The target is a methionine aminopeptidase from flowering plants (Mesangiospermae), possibly a single domain of it. The site combines a helix face, an exposed strand edge and neighbouring loops bearing acidic and aromatic side chains.

Target sequence: MPEISSERQMQDKETIMHMKAACALAARVLENAGKLVKDGDIINIDVTVYLNGFHGDTSKTFFCGEVDEAAKRLVKVTEECMLRGISACKHGVSFKKIGRRISEHAERHGFGVVEQFVGHGVGRVFHSQPIIYHQRNNMPGQMVEGQTFTIEPILTMGGSSIECDMWEDGWTAVTTDGSLAAQFEHTILITRTGAEILTKC

Starting minibinder, 87 residues: DLKEKMRERYEDAFEKLEDWIKEEDDDYEIYFKEEKLSEEGDSVAYAYFALIRPKDADDDDDDFIAVKIISRPNGNIIAVKGKEFYQ

Predicted starting complex, target first:
């Protein structure tokens, strides 16, 4: 994990417009890159945009055609976990609820939640507070209207595989038990009534 | 060899993506790209990273698009070190 700024990413009416522009571009790039998936592939595509002083960050695991049914289920449930985490977000709600919702759904399907990769504040700064845990956690504090951060869970087939190892190349993190993993990520804005997904077309 | 096979599988797709980005805004160009094959035992991951910036970018023009694509025929997850290239 790169150095994380302590500067919270709080948006107002004007900067929300800039965040939406950066995030929308990231979403369009991701969607078009996803069309390039070949039959039989499972690929992860991660897009970061910096536009007019603001970041947008989003990713998906894509597949096409003849892919193992267990892998398809993992990918589907991972996206559902992300969406359930997002649906728990709202001004005044504890950050703990995100990880609880994600973990509940993953456990129902027998999948593990990787703990070493976290969501983060994003805006003018790419990686900032708050750290968003996708597993059950004891993080203090509540979400505040205007905050922008990512939710980006990684689930594994292994159920108990919550850690990653680094291959000898120093670049590649893999599941400790070698099991398949999937990831989905959105950048979101906290509102009084819920959360808005900004990385959407 | 395996790296060449993976490159050939995706080469046309990557070129089409790069062309699409340029059509989205013809002021953009590929500033940097890197591909990496990682293997250990029977596990293989192929990664493609591209950093796209405005043509003739200067101090006032820090905009970028960073794309990381990880093909996982064996299903392993990849570290996110590629994001650090555009800082």
């Amino acid at each position: 994990m790169p150095e994380i700024s302590s500067e919270r990413q709080m948006q107002d009416k004007e900067t929300i417009m800039h965040m939406k522009a950066a995030c929308a571009l990231a979403a369009r790039v991701l969607e078009n890159a996803g069309k390039l998936v070949k039959d039989g592939d499972i690929i992860n595509i991660d897009v970061t945009v910096y536009l007019n002083g603001f970041h947008g960050d989003t990713s998906k695991t894509f597949f096409c055609g003849e892919v193992d049914e267990a892998a398809k289920r993992l990918v589907k449930v991972t996206e559902e976990c992300m969406l359930r985490g997002i649906s728990a977000c709202k001004h005044g709600v504890s950050f703990k609820k995100i990880g609880r919702r994600i973990s509940e759904h993953a456990e129902r399907h027998g999948f593990g939640v990787v703990e070493q990769f976290v969501g983060h504040g994003v805006g003018r700064v790419f990686h900032s507070q708050p750290i968003i845990y996708h597993q059950r956690n004891n993080m203090p504090g509540q979400m505040v209207e205007g905050q922008t951060f990512t939710i980006e869970p990684i689930l594994t087939m292994g159920g108990s595989s919550i850690e990653c190892d680094m291959w000898e190349d120093g670049w590649t993190a893999v599941t400790t038990d070698g099991s398949l993993a999937a990831q989905f990520e959105h950048t979101i804005l906290i509102t009084r009534t819920g959360a808005e997904i900004l990385t959407k077309c | 060899d395996l790296k060449e096979k993976m490159r050939e599988r995706y080469e046309d797709a990557f070129e089409k993506l790069e062309d699409w980005i340029k059509e989205e805004d013809d002021d953009y160009e590929i500033y940097f790209k890197e591909e990496k094959l990682s293997e250990e035992g029977d596990s293989v991951a192929y990664a493609y990273f591209a950093l796209i910036r405005p043509k003739d970018a200067d101090d006032d023009d820090d905009d970028f698009i960073a794309v990381k694509i990880i093909s996982r025929p064996n299903g392993n997850i990849i570290a996110v070190k590629g994001k650090e290239f555009y800082q």

All structures and binding outcomes here come from computed predictions, not measurements. Each variant makes replacements in the parent sequence, the best binder design so far.

## Variant 1: V44L

What does a longer side chain, V44L, do in the binder's second strand?

Prediction: The variant ranks about the same. Neither valine nor leucine keeps steady contact with the target, which probably explains the indifference. Val44 stays.

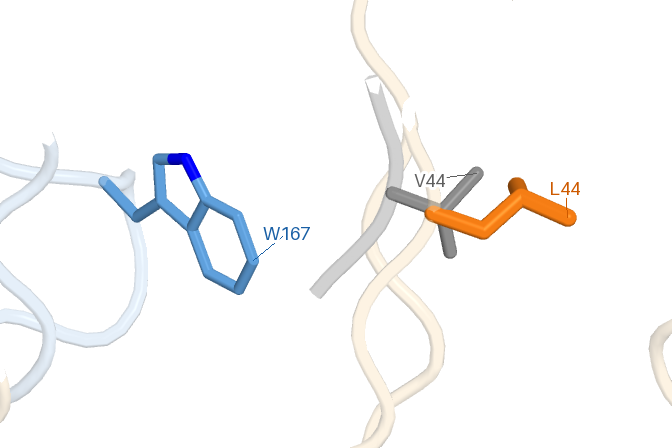
V44L near target Trp167, with the old side chain gray, the new one orange and target residues blue. In every panel, a dashed line is a polar contact in that particular model; some don't hold up in repeat predictions, and the text doesn't count them.

## Variant 2: Y10F and A13I

How does the binder's first helix fare with the more hydrophobic Y10F and A13I?

Prediction: The modelled interface deteriorates. Binder Tyr10 rests against target Lys38 and hydrogen-bonds to Asp41; phenylalanine, lacking the hydroxyl, meets target Ile43 instead. Binder Ile13 touches target Leu36, as alanine does. The lost hydrogen bond may matter, but the effects cannot be separated. Neither replacement is kept.

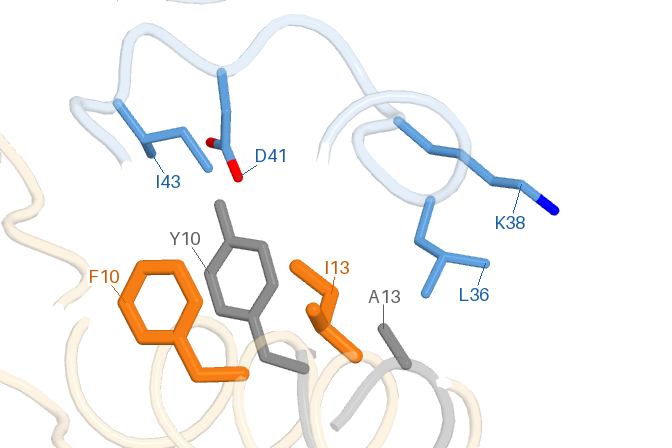
Y10F and A13I with target Leu36, Lys38, Asp41 and Ile43.

## Variant 3: D63L

What follows when D63L removes a charge from a binder loop?

Prediction: This is a poorer predicted binder. Leucine preserves the contact with target Leu51, but its side chain cannot hydrogen-bond to the backbone of target Asn52 as aspartate does. Nearby packing against target Tyr50 and Thr48 also diminishes, suggesting that the bond positions the loop. Binder Asp63 remains.

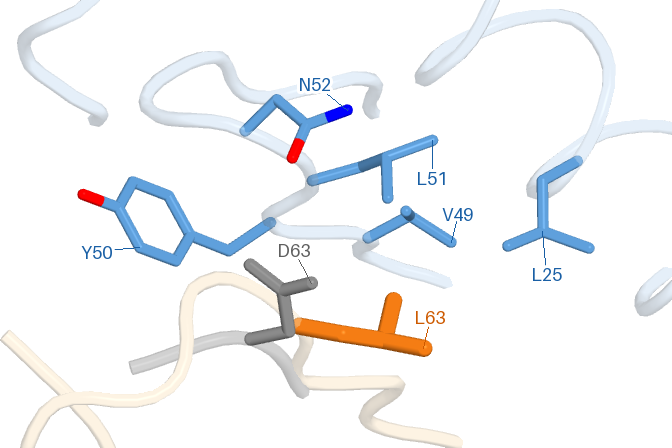
D63L beside target Tyr50, Leu51 and Asn52.

## Variant 4: Y10K and L17W

Do Y10K and L17W suit the binder's first helix?

Prediction: The pair ranks worse and is dropped. Binder Lys10 has no steady partner, giving up tyrosine's contacts with target Lys38 and Asp41. Binder Trp17 still meets target Ala33 and Leu36, as leucine does. Either the missing tyrosine or tryptophan's bulk could be responsible.

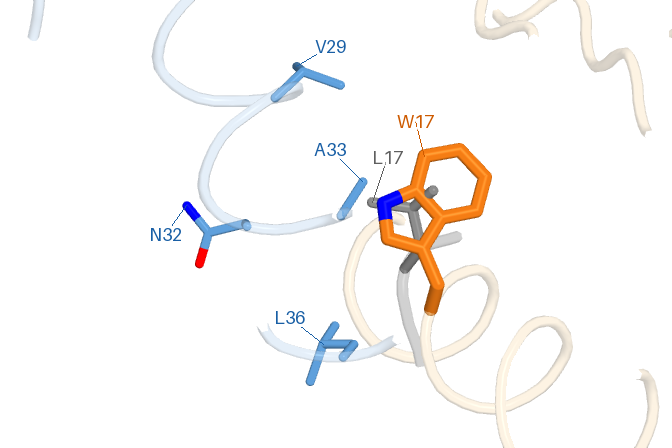
L17W with target Val29, Asn32, Ala33 and Leu36.

## Variant 5: A13F

What happens when A13F alone adds an aromatic ring to that helix?

Prediction: The variant ranks worse. Phenylalanine keeps alanine's contact with target Leu36 and reaches Ala33, but binder Leu17 loses that same Ala33, and binder Ile69 loses target Ile45. The ring seems to displace existing packing, so alanine stays.

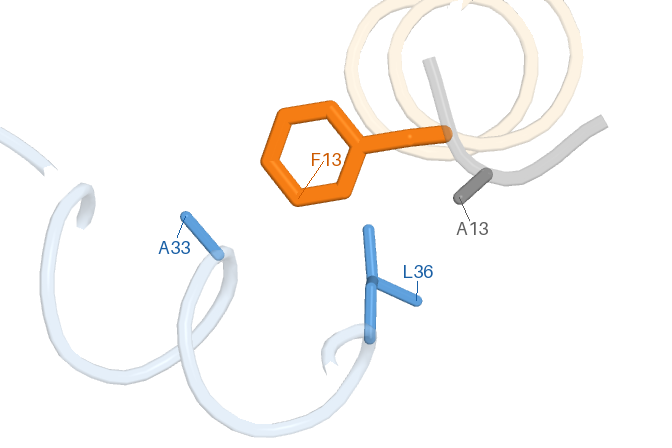
A13F beside target Ala33 and Leu36.

## Variant 6: E40P and I77L

What comes of E40P in the binder's first strand together with I77L in a loop?

Prediction: The modelled interface deteriorates, and both are discarded. Proline loses glutamate's contact with target Trp167. Binder Ile77 lies against target Val174, whereas leucine only grazes target Ser179 through Ala182. The binder shifts, and its Gly75 loses a backbone hydrogen bond to target Ala181. Proline often disturbs strands, though leucine's different branching may contribute.

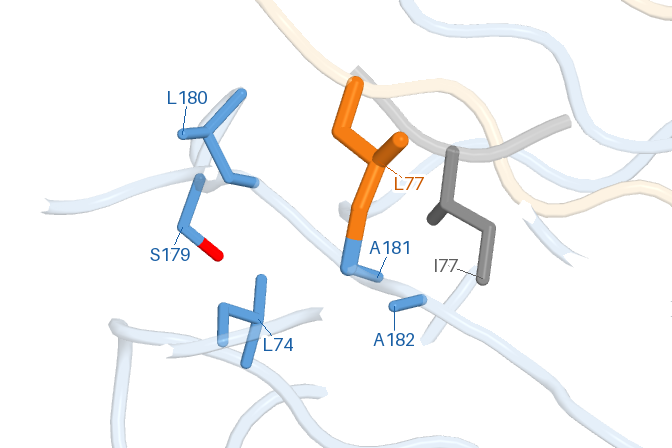
I77L near target Ser179 through Ala182, with the old binder overlaid on the new pose.

## Variant 7: E40R and V44A

How do a charge reversal, E40R, and a truncation, V44A, affect the binder's first two strands?

Prediction: The ranking is essentially unchanged. Arginine lies against target Trp167 just as glutamate does, and binder position 44 still lacks a steady partner. The tryptophan contact may depend more on a side chain's carbon stretch than on its charge. The parent sequence stands.

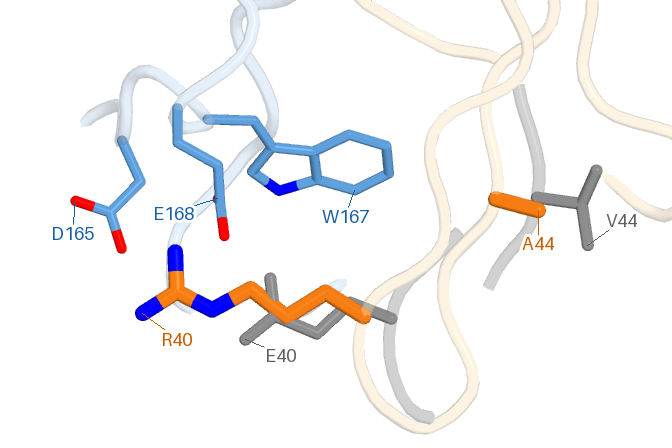
E40R and V44A with target Asp165, Trp167 and Glu168.

## Variant 8: L17E

What does an acidic residue, introduced by L17E, do in the binder's first helix?

Prediction: The result is a far poorer predicted binder. Binder Leu17 covers target Ala33 and Leu36, while the glutamate variant cannot be placed reliably at all. The likely cause is the cost of stripping water from a charge against a nonpolar patch. Leucine is retained.

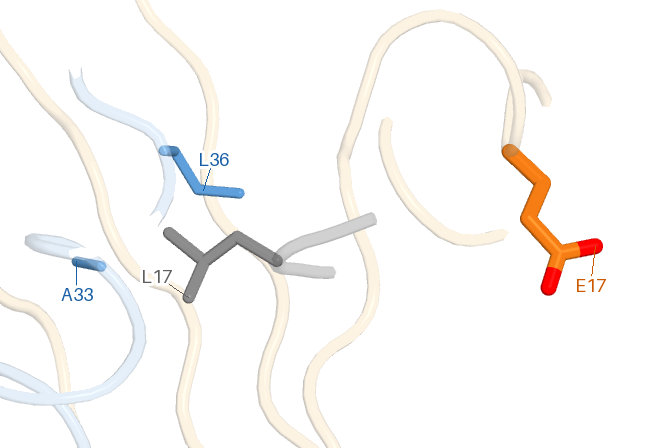
L17E near target Ala33 and Leu36, with the variant overlaid on the parent's pose.

## Variant 9: M6R

And what does a basic residue, introduced by M6R, do near the start of that helix?

Prediction: The modelled interface improves. Methionine has no steady target contact, while arginine brushes target Asp39. Binder Arg9 moves its salt bridge from target Asp41 to Asp39, and binder Tyr10 and Leu17 gain packing with target Val37 and Val29, respectively. Extra positive charge plausibly suits this acidic loop. M6R enters the parent sequence.

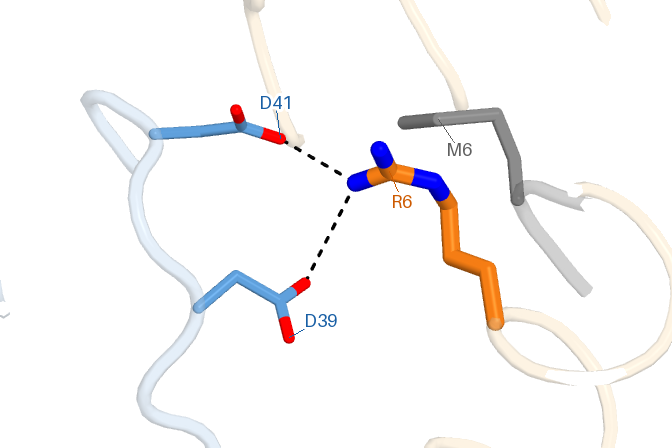
M6R beside target Asp39 and Asp41.

## Variant 10: K36R and I65G

How does the binder respond to K36R in its first strand and I65G in its third?

Prediction: It ranks far worse, and neither is kept. Arginine preserves lysine's contact with target Trp171. Binder Ile65 nestles among target Leu25, Val29 and Val49, but glycine merely skims target Tyr50 and Leu51, and the binder shifts. Emptying that hydrophobic patch and loosening the strand is the likelier cause, although I65G is not tested alone.

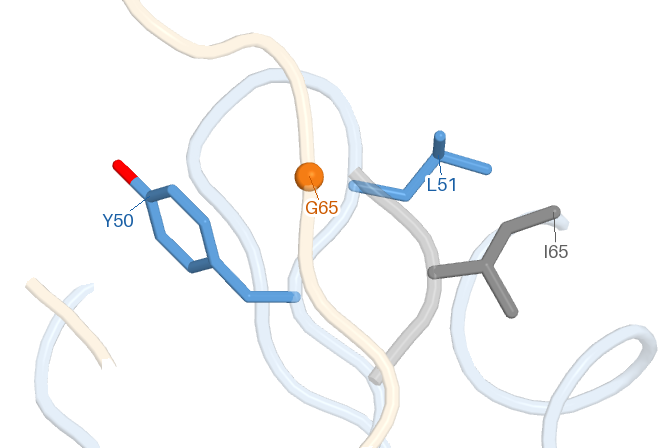
I65G near target Tyr50 and Leu51, with the old binder overlaid on the new pose.

## Variant 11: D62S and A79Y

What results from D62S in a binder loop and A79Y in the fourth strand?

Prediction: Together they give a better predicted binder. Tyrosine retains alanine's contact with target Phe117 and its backbone hydrogen bond to Ala173. Serine touches target Tyr50 more lightly than aspartate does, while binder Asp61 now packs against that ring and hydrogen-bonds to it. A larger aromatic surface or a rearranged loop could explain the gain. Both replacements are carried forward.

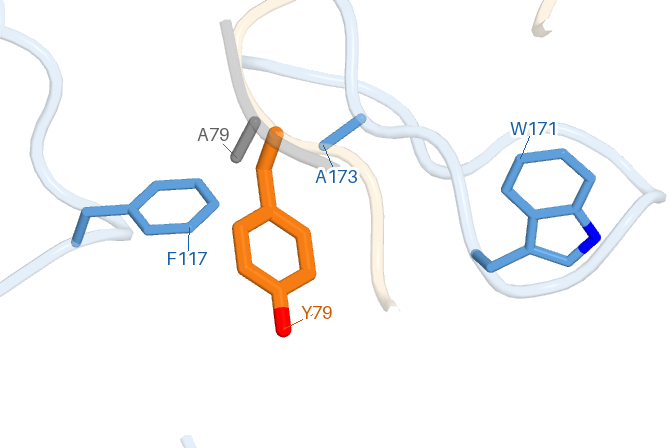
A79Y with target Phe117, Trp171 and Ala173.

## Variant 12: S71F and I78V

Do S71F and I78V suit the binder's third and fourth strands?

Prediction: The variant ranks worse and is set aside. Binder Ser71 hydrogen-bonds to target Asp39 and Asp41; phenylalanine exchanges those bonds for contact with target Ile43. Binder Val78 keeps isoleucine's partners and adds target Ile154 and Thr175. The lost polar bonds look the likelier cause, though this pair cannot establish it.

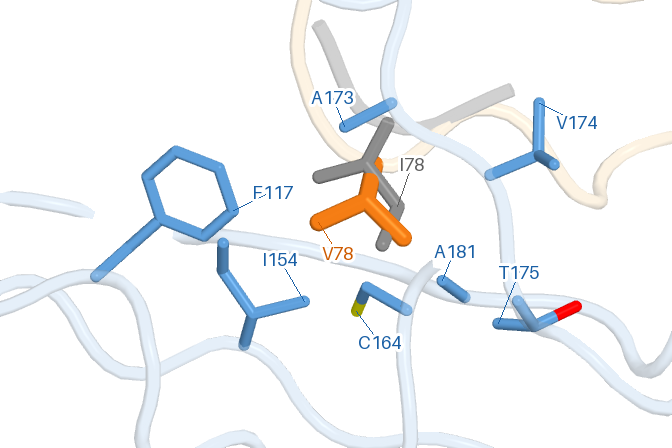
I78V among target Phe117, Ile154, Cys164, Ala173, Val174 and Thr175.

## Variant 13: K81R

Does exchanging basic residues in a binder loop, K81R, matter?

Prediction: The modelled interface holds level. Both residues lie against target Trp171 and pair with its backbone. Arginine adds a hydrogen bond to the backbone of target Gly170, and the contacts do not explain why this brings no gain. Lysine stays.

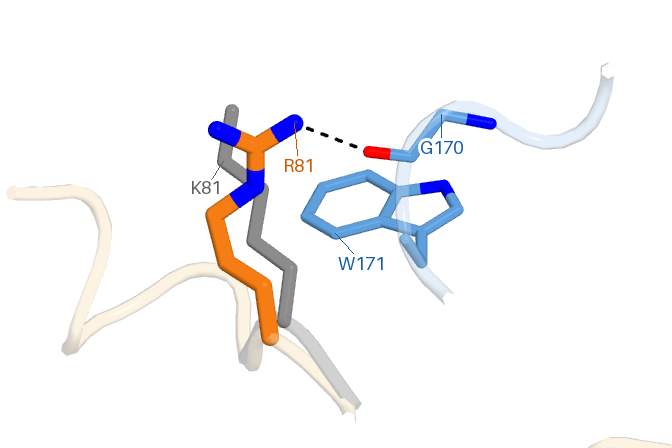
K81R beside target Gly170 and Trp171.

## Variant 14: L17Q and V67I

What happens with L17Q in the binder's first helix and V67I in its third strand?

Prediction: The modelled interface deteriorates sharply. Glutamine loses leucine's packing against target Val29, Asn32, Ala33 and Leu36. Isoleucine meets target Val47 and Val49, where valine makes only glancing contacts, but the binder shifts and loses salt bridges to the acidic loop. Given L17E, polarity at binder position 17 is the main suspect. Neither replacement is adopted.

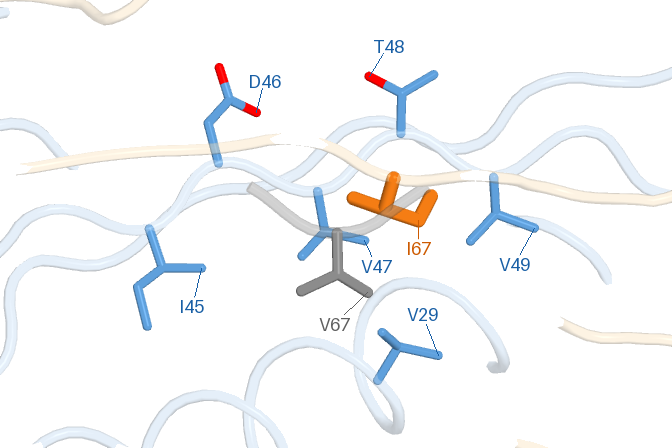
V67I with target Val29, Ile45, Val47 and Val49.

## Variant 15: F64Y

What does an added hydroxyl, F64Y, do in the binder's third strand?

Prediction: It leaves the ranking about where it was. Either residue rests against target Tyr50 and hydrogen-bonds to it through the backbone. The hydroxyl apparently finds no target partner, and phenylalanine remains.

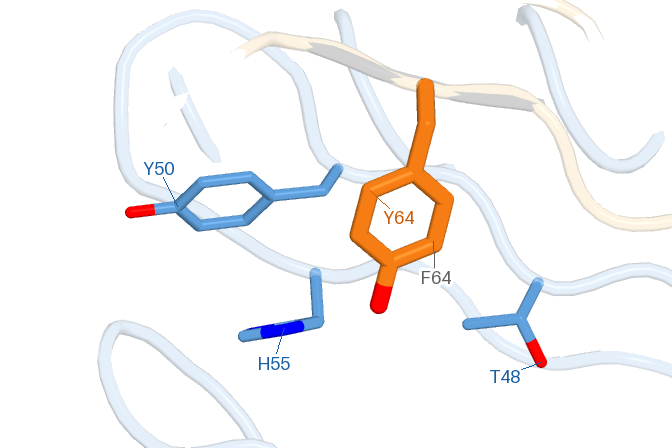
F64Y near target Thr48, Tyr50 and His55.

## Variant 16: S71F

How does S71F fare on its own?

Prediction: It makes a poorer predicted binder. The ring lies against target Asp41 and Ile43 but cannot reproduce serine's hydrogen bonds. Binder Arg6, Arg9 and Tyr10 also lose their polar links to target Asp39. S71F is thus unfavorable even without I78V, probably because it disrupts this polar network. Serine is kept.

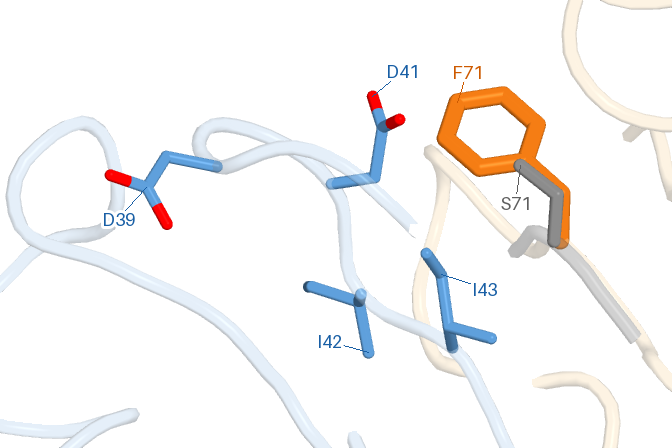
S71F with target Asp39, Asp41, Ile42 and Ile43.

## Variant 17: K16R and V67K

What follows from K16R in the binder's first helix and V67K in its third strand?

Prediction: The variant ranks far worse and is rejected. In the parent sequence, binder Lys16 touches target Leu36, and binder Val67 grazes target Val29, Ile45, Asp46 and Val47. No reliable arrangement emerges for the variant. Since K16R is conservative, placing a charge in valine's mostly nonpolar surroundings is the more plausible, though unproven, cause.

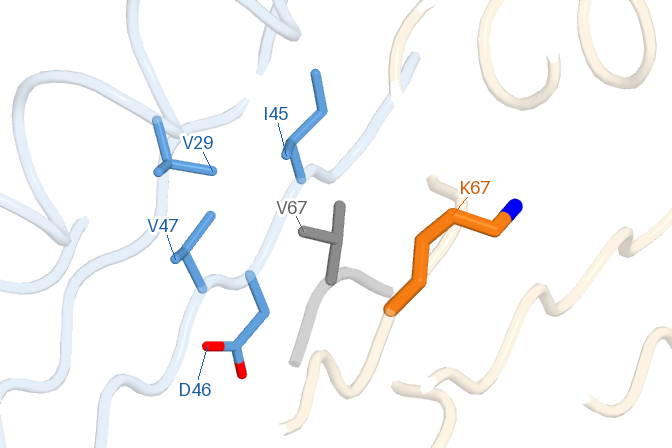
V67K near target Val29, Ile45, Asp46 and Val47, with the variant overlaid on the parent's pose.

## What the predictions favor

The best design carries M6R, D62S and A79Y. It ranks better than the start, and its interface is predicted with confidence.

Final sequence: DLKEKRRERYEDAFEKLEDWIKEEDDDYEIYFKEEKLSEEGDSVAYAYFALIRPKDADDDDSDFIAVKIISRPNGNIIYVKGKEFYQ

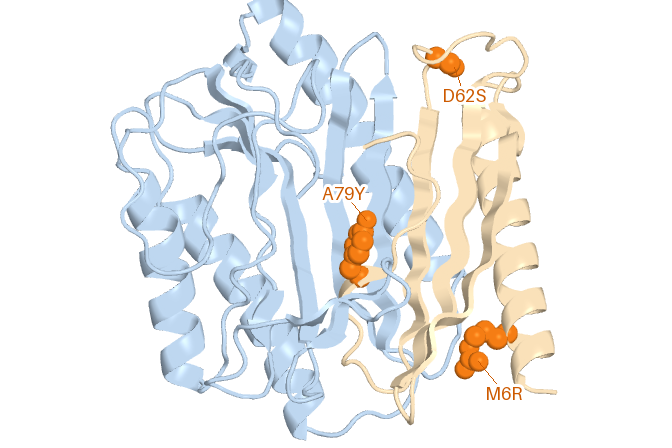
The final complex, with the target pale blue, the binder pale orange and the side chains changed by M6R, D62S and A79Y as orange spheres.

The predictions favor a binder whose third strand pairs with the target's strand edge, from Ile42 to Tyr50, through the backbones of binder positions 64, 66, 68, 70 and 72. Beside it, they favor aliphatic side chains at binder positions 17, 65 and probably 67, with a small residue at 13.

The target's Asp39 and Asp41 appear to suit positive charge and hydroxyls, supplied by binder Arg6, Arg9, Tyr10 and Ser71. Binder Asp63 provides a polar anchor to target Asn52. Binder Ile78 and Tyr79 cover target Phe117, though tyrosine's benefit is seen only together with D62S. Binder positions 44, 64 and 81 tolerate the modest replacements tried.

For predicted binding, avoid charged or polar side chains in the hydrophobic contact area, glycine or proline in the contacting strands, and bulky nonpolar groups that displace packing or remove hydrogen bonds.